# An antibody Fv against a Helicobacter HMA2 domain-containing protein

The starting design was an antibody Fv that sat against the C-terminal helix and a neighboring loop of an HMA2 domain-containing protein from Helicobacter.

Target sequence: MKQITKEDIKNYKITSDDLRFISKYFSIIHHSKGRIRLRVSLSLKGAISDSQINIDSILETIKSIPAILEFKFNKLIGSITILYDNNILHSNFWDEWINGENLEKIADIINEFKKEI

Starting design: VH: DVQLQESGPSLVKPSQTLSLTCSVTGDSVTSESWSWIRKFPGNRLEYMGFVYDSGKLSYNPSLKSRISITRDTSKNQYYLDLNSVTTEDTATYYCANRFGSYWGQGTLVTVSA VL: DIVLTQSPATLSVTPGNSVSLSCRASQSVQSYLHWYQQKSHESPRLLIKYTRLLVSGIPSRFSGSGSGTDFTLSINSVETEDFGMYFCQQDLNDHLTFGGGTKLEIK

A model of the two together, with the target as the first chain:
Amino acid sequence: MKQITKEDIKNYKITSDDLRFISKYFSIIHHSKGRIRLRVSLSLKGAISDSQINIDSILETIKSIPAILEFKFNKLIGSITILYDNNILHSNFWDEWINGENLEKIADIINEFKKEI
Amino acid sequence: DVQLQESGPSLVKPSQTLSLTCSVTGDSVTSESWSWIRKFPGNRLEYMGFVYDSGKLSYNPSLKSRISITRDTSKNQYYLDLNSVTTEDTATYYCANRFGSYWGQGTLVTVSA
Amino acid sequence: DIVLTQSPATLSVTPGNSVSLSCRASQSVQSYLHWYQQKSHESPRLLIKYTRLLVSGIPSRFSGSGSGTDFTLSINSVETEDFGMYFCQQDLNDHLTFGGGTKLEIK
Repeated sequence: MKQITKEDIKNYKITSDDLRFISKYFSIIHHSKGRIRLRVSLSLKGAISDSQINIDSILETIKSIPAILEFKFNKLIGSITILYDNNILHSNFWDEWINGENLEKIADIINEFKKEI
Repeated sequence: DVQLQESGPSLVKPSQTLSLTCSVTGDSVTSESWSWIRKFPGNRLEYMGFVYDSGKLSYNPSLKSRISITRDTSKNQYYLDLNSVTTEDTATYYCANRFGSYWGQGTLVTVSA
Repeated sequence: DIVLTQSPATLSVTPGNSVSLSCRASQSVQSYLHWYQQKSHESPRLLIKYTRLLVSGIPSRFSGSGSGTDFTLSINSVETEDFGMYFCQQDLNDHLTFGGGTKLEIK
């Protein structure tokens, strides 16, 4: 599997459709200020195969955001835990994204953060 | 490199429509959110509105009845139309992306009889 | 409208000294507060985004702090190239607004 470089991340433009795809297959297990845990749907693997979505680029872009302090994916139980700086990236960013709300704004925020990578 | 350039008239008569063009190079007009901002005499900045990459618009409520922002993907340009101008619309007009990391050089538009 | 009130309106400083510029919001803007510099005859330049993230290429003597309604731009050891106007701007929602500005001038 090829490594995603900093240049690959800078060149990949996150769209609201990318974010809507994520919101369909990820759900919130628990969310407190600065910490969110997500459940990954078992159907994600099949959905990726049937789509043009570049899930690896999306995930690496999210990991690259300066406000992300830790990003852990447990493939065995299908969960992702993210620690983030709530003073830079407000908790509402995640709630709106996963609920499928304001996705154009969320995409703009992500794409602006990656200009600093 | 992304570059933005405003073009249009420098003098507009009251009650007319002010029309400006922003030419974008180095990026697609559909790959970012693009905005119009103006600076009045006295150094006051006003965010006029923007268009998301999706085409969704957001206008400053004080301008909503008079403003239109549109795009032309074949020319890689976006536009400002401001209807029914008065002398209070005299300002330097800038195009910029929504977050203000790219700016045009600005164009002074004077509204005068 | 979310009103941003910047103070002081004018700040006179001798190069080498440090300054702090204030921006207060009429309601919480969370962390969605950005700082711009505009020198005479130039376009605005983004310095700080999301309260404290320094934009690439901006000198490290610039820093931002605050949250909610109270925000500060700090310039450590002001240089002659720093004189000009400074604006805060919020983008909590799709109705973006600017502060009235602070003029930084040589003492």

Binder residues carry the prefix H: (heavy chain) or L: (light chain), target residues have no prefix, and numbering is sequential along each chain. The heavy chain mainly faced the helix's charged residues, Glu104, Lys105, Asp108, Glu112 and Lys115. The light chain covered Ile109 and Phe113, paired with Glu112 and Glu116, and reached Asp85, Ile88 and His90 in the loop.

Nothing was measured: the structures were predicted by a model, and every outcome rests on its score for the interface. Each variant was made from the best design so far, called the parent.

## Variant 1

Serine was put in place of L:Leu54, which only grazed Glu116. The score was essentially unchanged, and the parent was kept. Serine made no steady contact, suggesting that the leucine had contributed little.

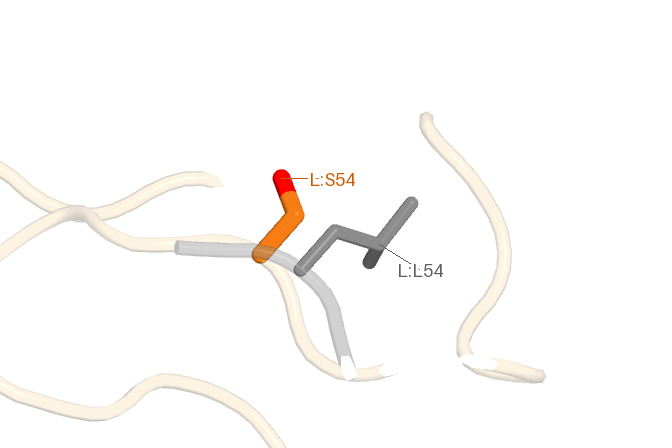
Serine in place of L:Leu54, with the old side chain gray and the new one orange; target residues, blue in other close-ups, are too distant to appear. In every panel, a dashed line is a polar contact in that particular model; only those that persist from model to model count as bonds in the text.

## Variant 2

Phenylalanine went in place of H:Tyr102, which lay against Lys115. The calculation had no clear preference, so the tyrosine stayed. Phenylalanine made the same contact, implying that the hydroxyl was dispensable.

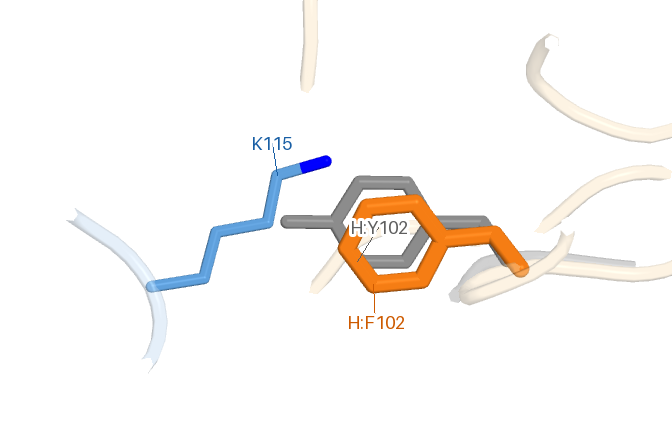
Phenylalanine in place of H:Tyr102, beside Lys115.

## Variant 3

This variant had asparagine in place of H:Ser54, which brushed Glu104, and arginine in place of L:Leu92, whose backbone hydrogen-bonded to Lys105. It scored about level with the parent and was set aside. Asparagine gained packing and a hydrogen bond with Glu104, to no evident net benefit. Arginine kept the backbone bond, which needs no particular side chain.

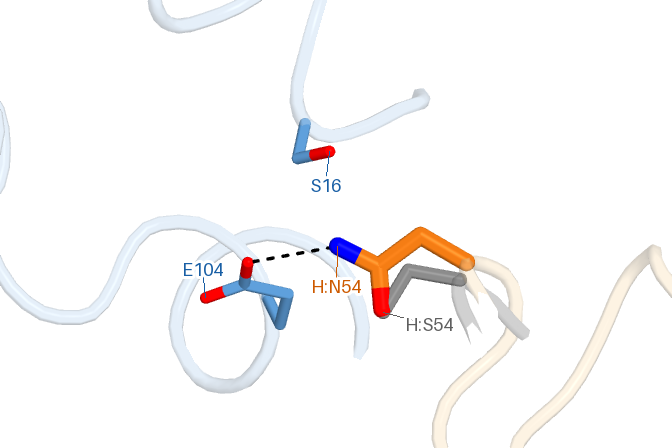
Asparagine in place of H:Ser54, with Ser16 and Glu104.

## Variant 4

Phenylalanine in place of H:Tyr52 was combined with histidine in place of L:Lys49. The tyrosine had rested on Glu104, Lys105 and Asp108, while the lysine, a framework residue, formed salt bridges with Glu112 and Glu116. The pair was inferior by the score.

Phenylalanine retained only Glu104, and histidine, shorter than lysine and mostly neutral, scarcely reached the glutamates. The lost salt bridges were a plausible cause, although neither substitution was tested alone.

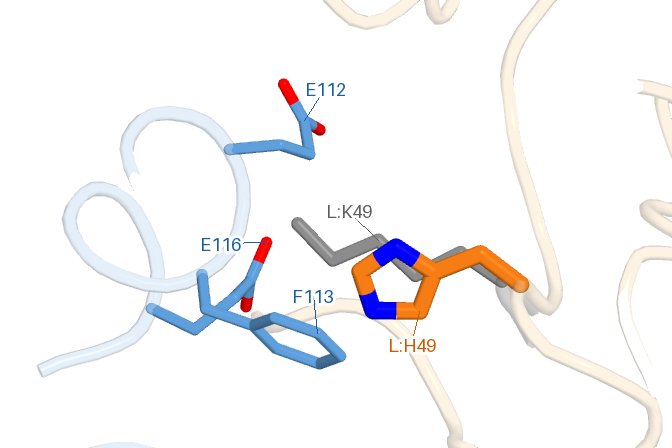
Histidine in place of L:Lys49, with Glu112, Phe113 and Glu116.

## Variant 5

Histidine stood in place of H:Phe99, which contacted Asp108, Ile109 and Glu112, and phenylalanine in place of L:Tyr32, which touched Ile109. The calculation strongly disfavored this variant. Both new rings kept those contacts, and histidine added a hydrogen bond to the Asp108 backbone, though H:Tyr102 left Lys115. These small changes did not explain so large a decline.

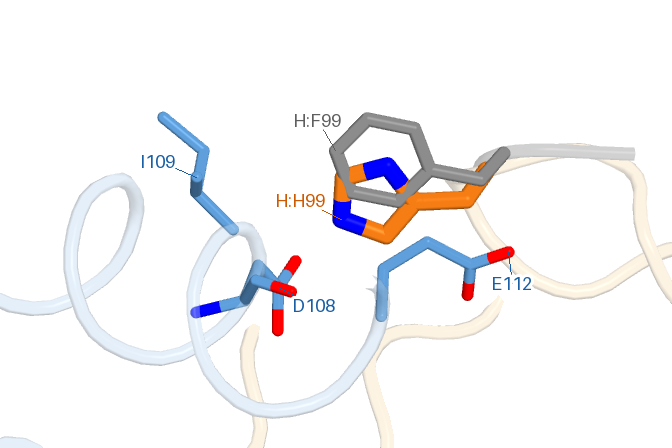
Histidine in place of H:Phe99, with Asp108, Ile109 and Glu112.

## Variant 6

Alanine was introduced in place of H:Arg98, the salt-bridge partner of Asp108, with arginine in place of L:Lys49, the partner of Glu112 and Glu116. By the model, the variant was far less likely to bind. It could not be placed reliably on the target. Removing a positive charge opposite Asp108 probably hurt, but the light-chain substitution may also have contributed.

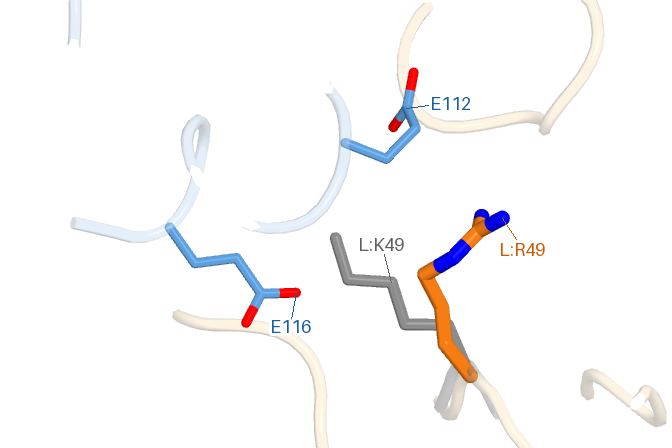
Arginine in place of L:Lys49, with Glu112 and Glu116.

## Variant 7

Aspartate went in place of H:Glu32, which formed salt bridges with Lys13 and Lys115, and valine in place of H:Phe99, which lay across Asp108, Ile109 and Glu112. Superior by the score, this variant became the parent.

Aspartate lost both bridges and sat near the like charges of Asp108 and Glu112, while valine touched only Glu112. The gains came elsewhere: H:Asn97 hydrogen-bonded to Glu112, H:Arg98 packed against Asp108, and L:Leu53 met Glu116. Smaller side chains may have let their neighbors settle closer to the helix, but neither substitution could be credited alone.

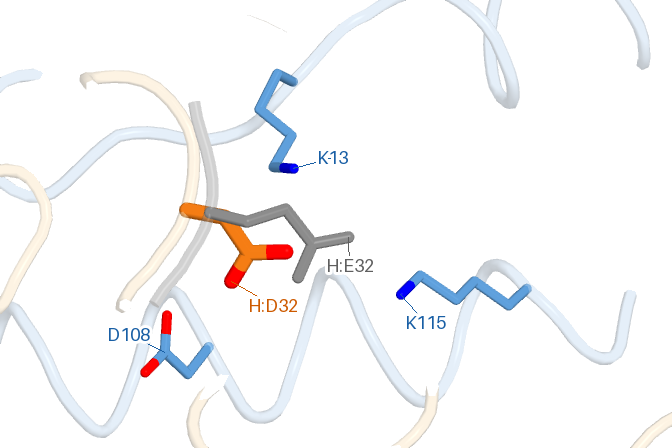
Aspartate in place of H:Glu32, with Lys13, Asp108 and Lys115.

## Variant 8

Arginine in place of L:Lys49 was now tested alone. Besides bridging both glutamates, the lysine hydrogen-bonded to the Glu112 backbone. The substitution was disfavored by the calculation. Arginine preserved the salt bridges but lost the backbone bond, and L:Leu53 parted from Pro66 and Glu116. The site apparently depended on lysine's shape as well as its charge.

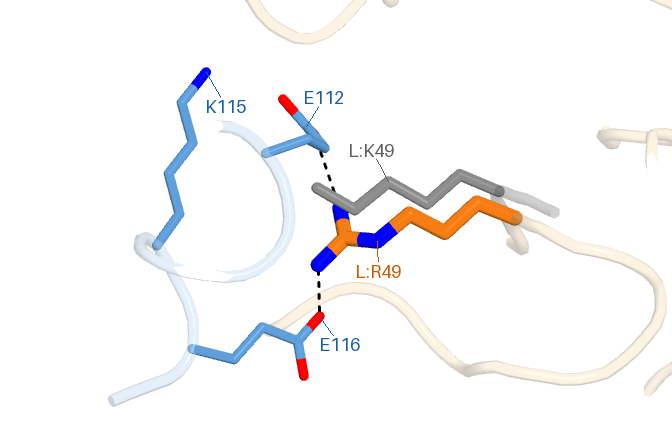
Arginine in place of L:Lys49, with Glu112, Lys115 and Glu116.

## Variant 9

Proline in place of H:Ser31 accompanied arginine in place of L:Tyr32. The serine's backbone had hydrogen-bonded to Lys13, and the tyrosine had covered Ile109. The result was far inferior by the score, and no dependable binding geometry emerged. Proline may have distorted its loop, or arginine may have brought a charge onto a hydrophobic surface.

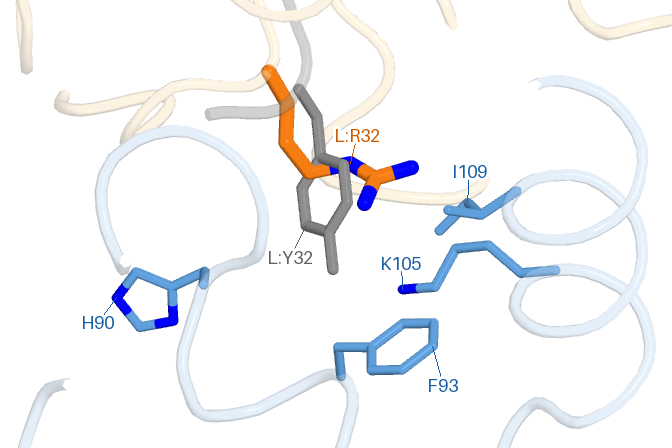
Arginine in place of L:Tyr32, with His90, Phe93, Lys105 and Ile109.

## Variant 10

Serine was put in place of H:Asp53, which lightly touched Thr15, Ser16 and Glu104, and tyrosine in place of L:Leu92, with its backbone bond to Lys105. The model rated this variant less likely to bind. The backbone bond survived, but serine found no steady partner and neighboring H:Ser54 lost its packing on Glu104. Either substitution could have been responsible.

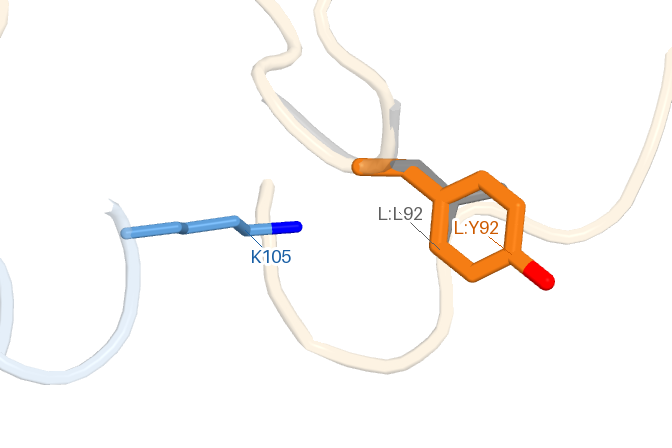
Tyrosine in place of L:Leu92, beside Lys105.

## Variant 11

Phenylalanine went in place of H:Asp53, again changing the marginal contact with Thr15, Ser16 and Glu104. The calculation favored the parent. The ring packed against Ser16, Glu104, Ala107 and Asp108, yet H:Asn97 and L:Leu53 lost contacts farther along the interface. Added bulk at one edge may have shifted the whole Fv.

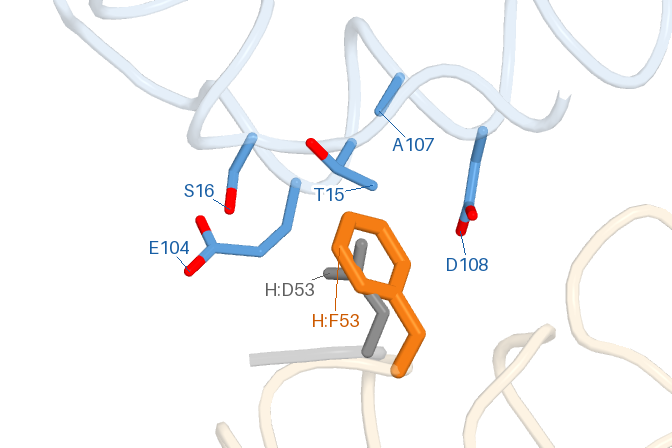
Phenylalanine in place of H:Asp53, with Thr15, Ser16, Glu104, Ala107 and Asp108.

## Variant 12

Isoleucine was tried in place of L:Leu54, on the fringe of Glu116. The score hardly moved, and leucine was retained. Isoleucine's contact was equally faint, supporting the view that this side chain mattered little.

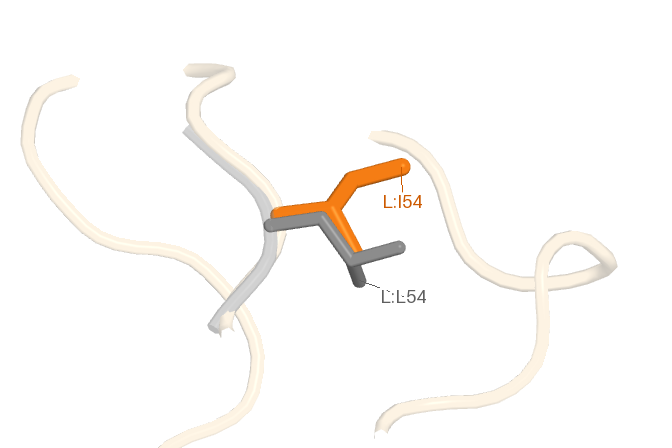
Isoleucine in place of L:Leu54, with no target residue near enough to draw.

## Variant 13

Asparagine stood in place of L:Arg52, which formed a salt bridge with Asp85 and leaned on Ile88. The variant was inferior by the score. The short, neutral side chain lost the bridge and only skimmed Ile88, so arginine's charge and reach both seemed useful at this loop.

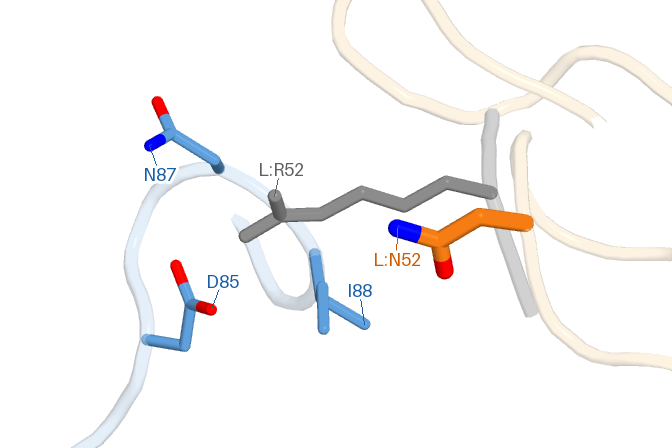
Asparagine in place of L:Arg52, with Asp85, Asn87 and Ile88.

## Variant 14

This variant carried arginine in place of H:Asn97, which hydrogen-bonded to Glu112, and aspartate in place of H:Arg98, which paired with Asp108. It was heavily disfavored by the calculation, which found no convincing arrangement of the complex. Aspartate probably repelled Asp108, and an arginine one position earlier evidently did not compensate.

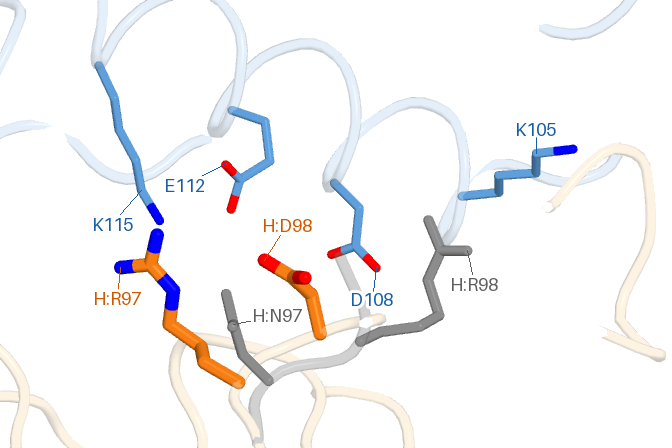
Arginine in place of H:Asn97 and aspartate in place of H:Arg98, laid onto the parent's pose, with Lys105, Asp108, Glu112 and Lys115.

## Variant 15

Phenylalanine was put in place of L:Leu33, which had no steady contact with the target. By the model, the variant was more likely to bind, and it became the parent.

The new ring made no steady contact either, but L:Ser31 gained a hydrogen bond to the His90 backbone and L:Tyr50 reached Ile88. Phenylalanine probably acted indirectly, adjusting the light-chain loops from beneath. H:Ser54 released Glu104 and H:Asn97 released Glu112, suggesting that neither contact was essential.

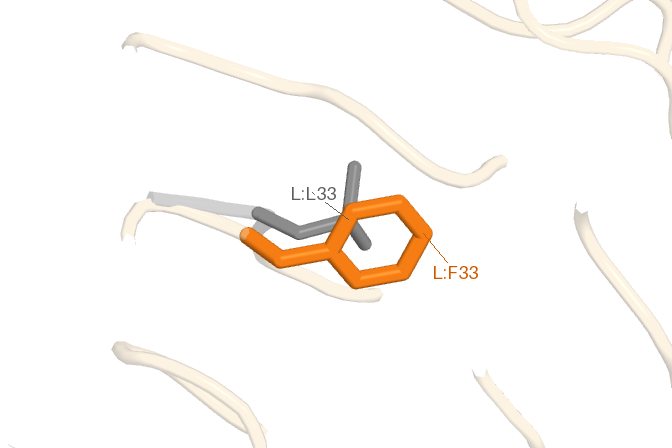
Phenylalanine in place of L:Leu33, with no target residue near enough to draw.

## Variant 16

Glutamate went in place of L:Tyr50, whose ring lay against Ile88, Ile109 and Phe113. The variant was far inferior by the score, and its position on the target was uncertain. A carboxylate would be costly to bury against this hydrophobic patch, and nearby Glu112 may have repelled it.

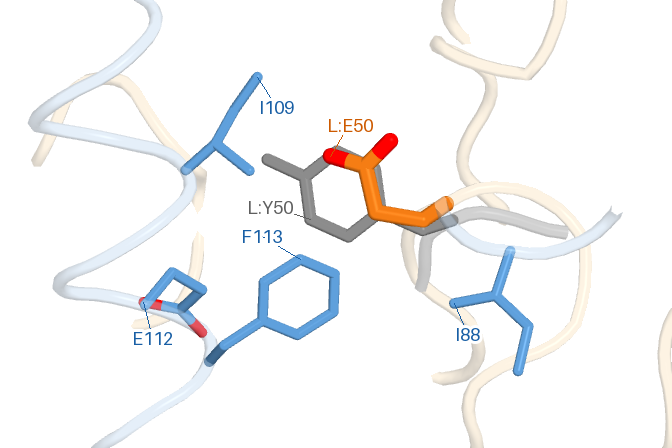
Glutamate in place of L:Tyr50, with Ile88, Ile109, Glu112 and Phe113.

## Variant 17

Glutamine in place of H:Ser101 was paired with methionine in place of L:Tyr50. The serine had hydrogen-bonded to Glu112 and Lys115, and the tyrosine had spanned Ile88, Ile109 and Phe113. The calculation strongly favored the parent.

Glutamine touched both of serine's partners without the hydrogen bonds, and methionine kept only Phe113. Lost polar bonds and poorer hydrophobic coverage were both plausible causes and could not be separated.

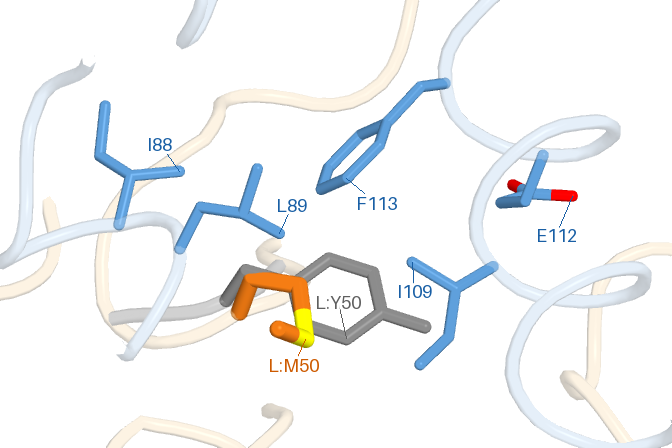
Methionine in place of L:Tyr50, with Ile88, Leu89, Ile109, Glu112 and Phe113.

## The final design

Variant 15 was the best overall, far superior to the start by the score and with a confidently predicted interface. It carried aspartate in place of H:Glu32, valine in place of H:Phe99 and phenylalanine in place of L:Leu33. In this complex H:Asp32 formed a salt bridge with Lys115, although it remained near Asp108.

Final design: VH: DVQLQESGPSLVKPSQTLSLTCSVTGDSVTSDSWSWIRKFPGNRLEYMGFVYDSGKLSYNPSLKSRISITRDTSKNQYYLDLNSVTTEDTATYYCANRVGSYWGQGTLVTVSA VL: DIVLTQSPATLSVTPGNSVSLSCRASQSVQSYFHWYQQKSHESPRLLIKYTRLLVSGIPSRFSGSGSGTDFTLSINSVETEDFGMYFCQQDLNDHLTFGGGTKLEIK

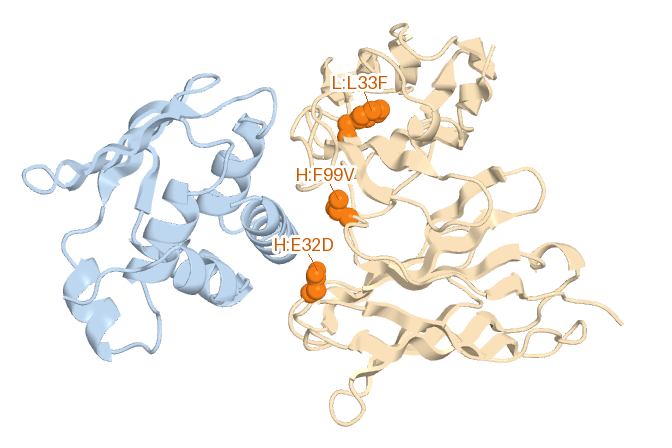
The final complex, with the target pale blue, the binder pale orange and the side chains that differ from the start as orange spheres.

## What this target wants from a binder

The predictions favored positive side chains opposite the target's acids: H:Arg98 at Asp108, L:Arg52 at Asp85, and specifically a lysine, L:Lys49, at Glu112 and Glu116. They also favored aromatic cover for the hydrophobic patch, with L:Tyr50 across Ile88, Ile109 and Phe113 and L:Tyr32 on Ile109. Small polar residues, including H:Ser33, H:Ser101 and L:Ser31, supplied hydrogen bonds. Among these positions, only L:Lys49, L:Tyr50 and L:Arg52 were tested by single substitutions.

The predicted gains appeared to come from better seating of the loops, through the smaller H:Asp32 and H:Val99 together and the larger L:Phe33 behind the interface. H:Ser54, H:Tyr102 and L:Leu54 tolerated the changes tried. The calculations argued against charge on the hydrophobic patch, an acid in place of H:Arg98, a bulky ring in place of H:Asp53, and loss of the salt bridges made by L:Lys49 and L:Arg52.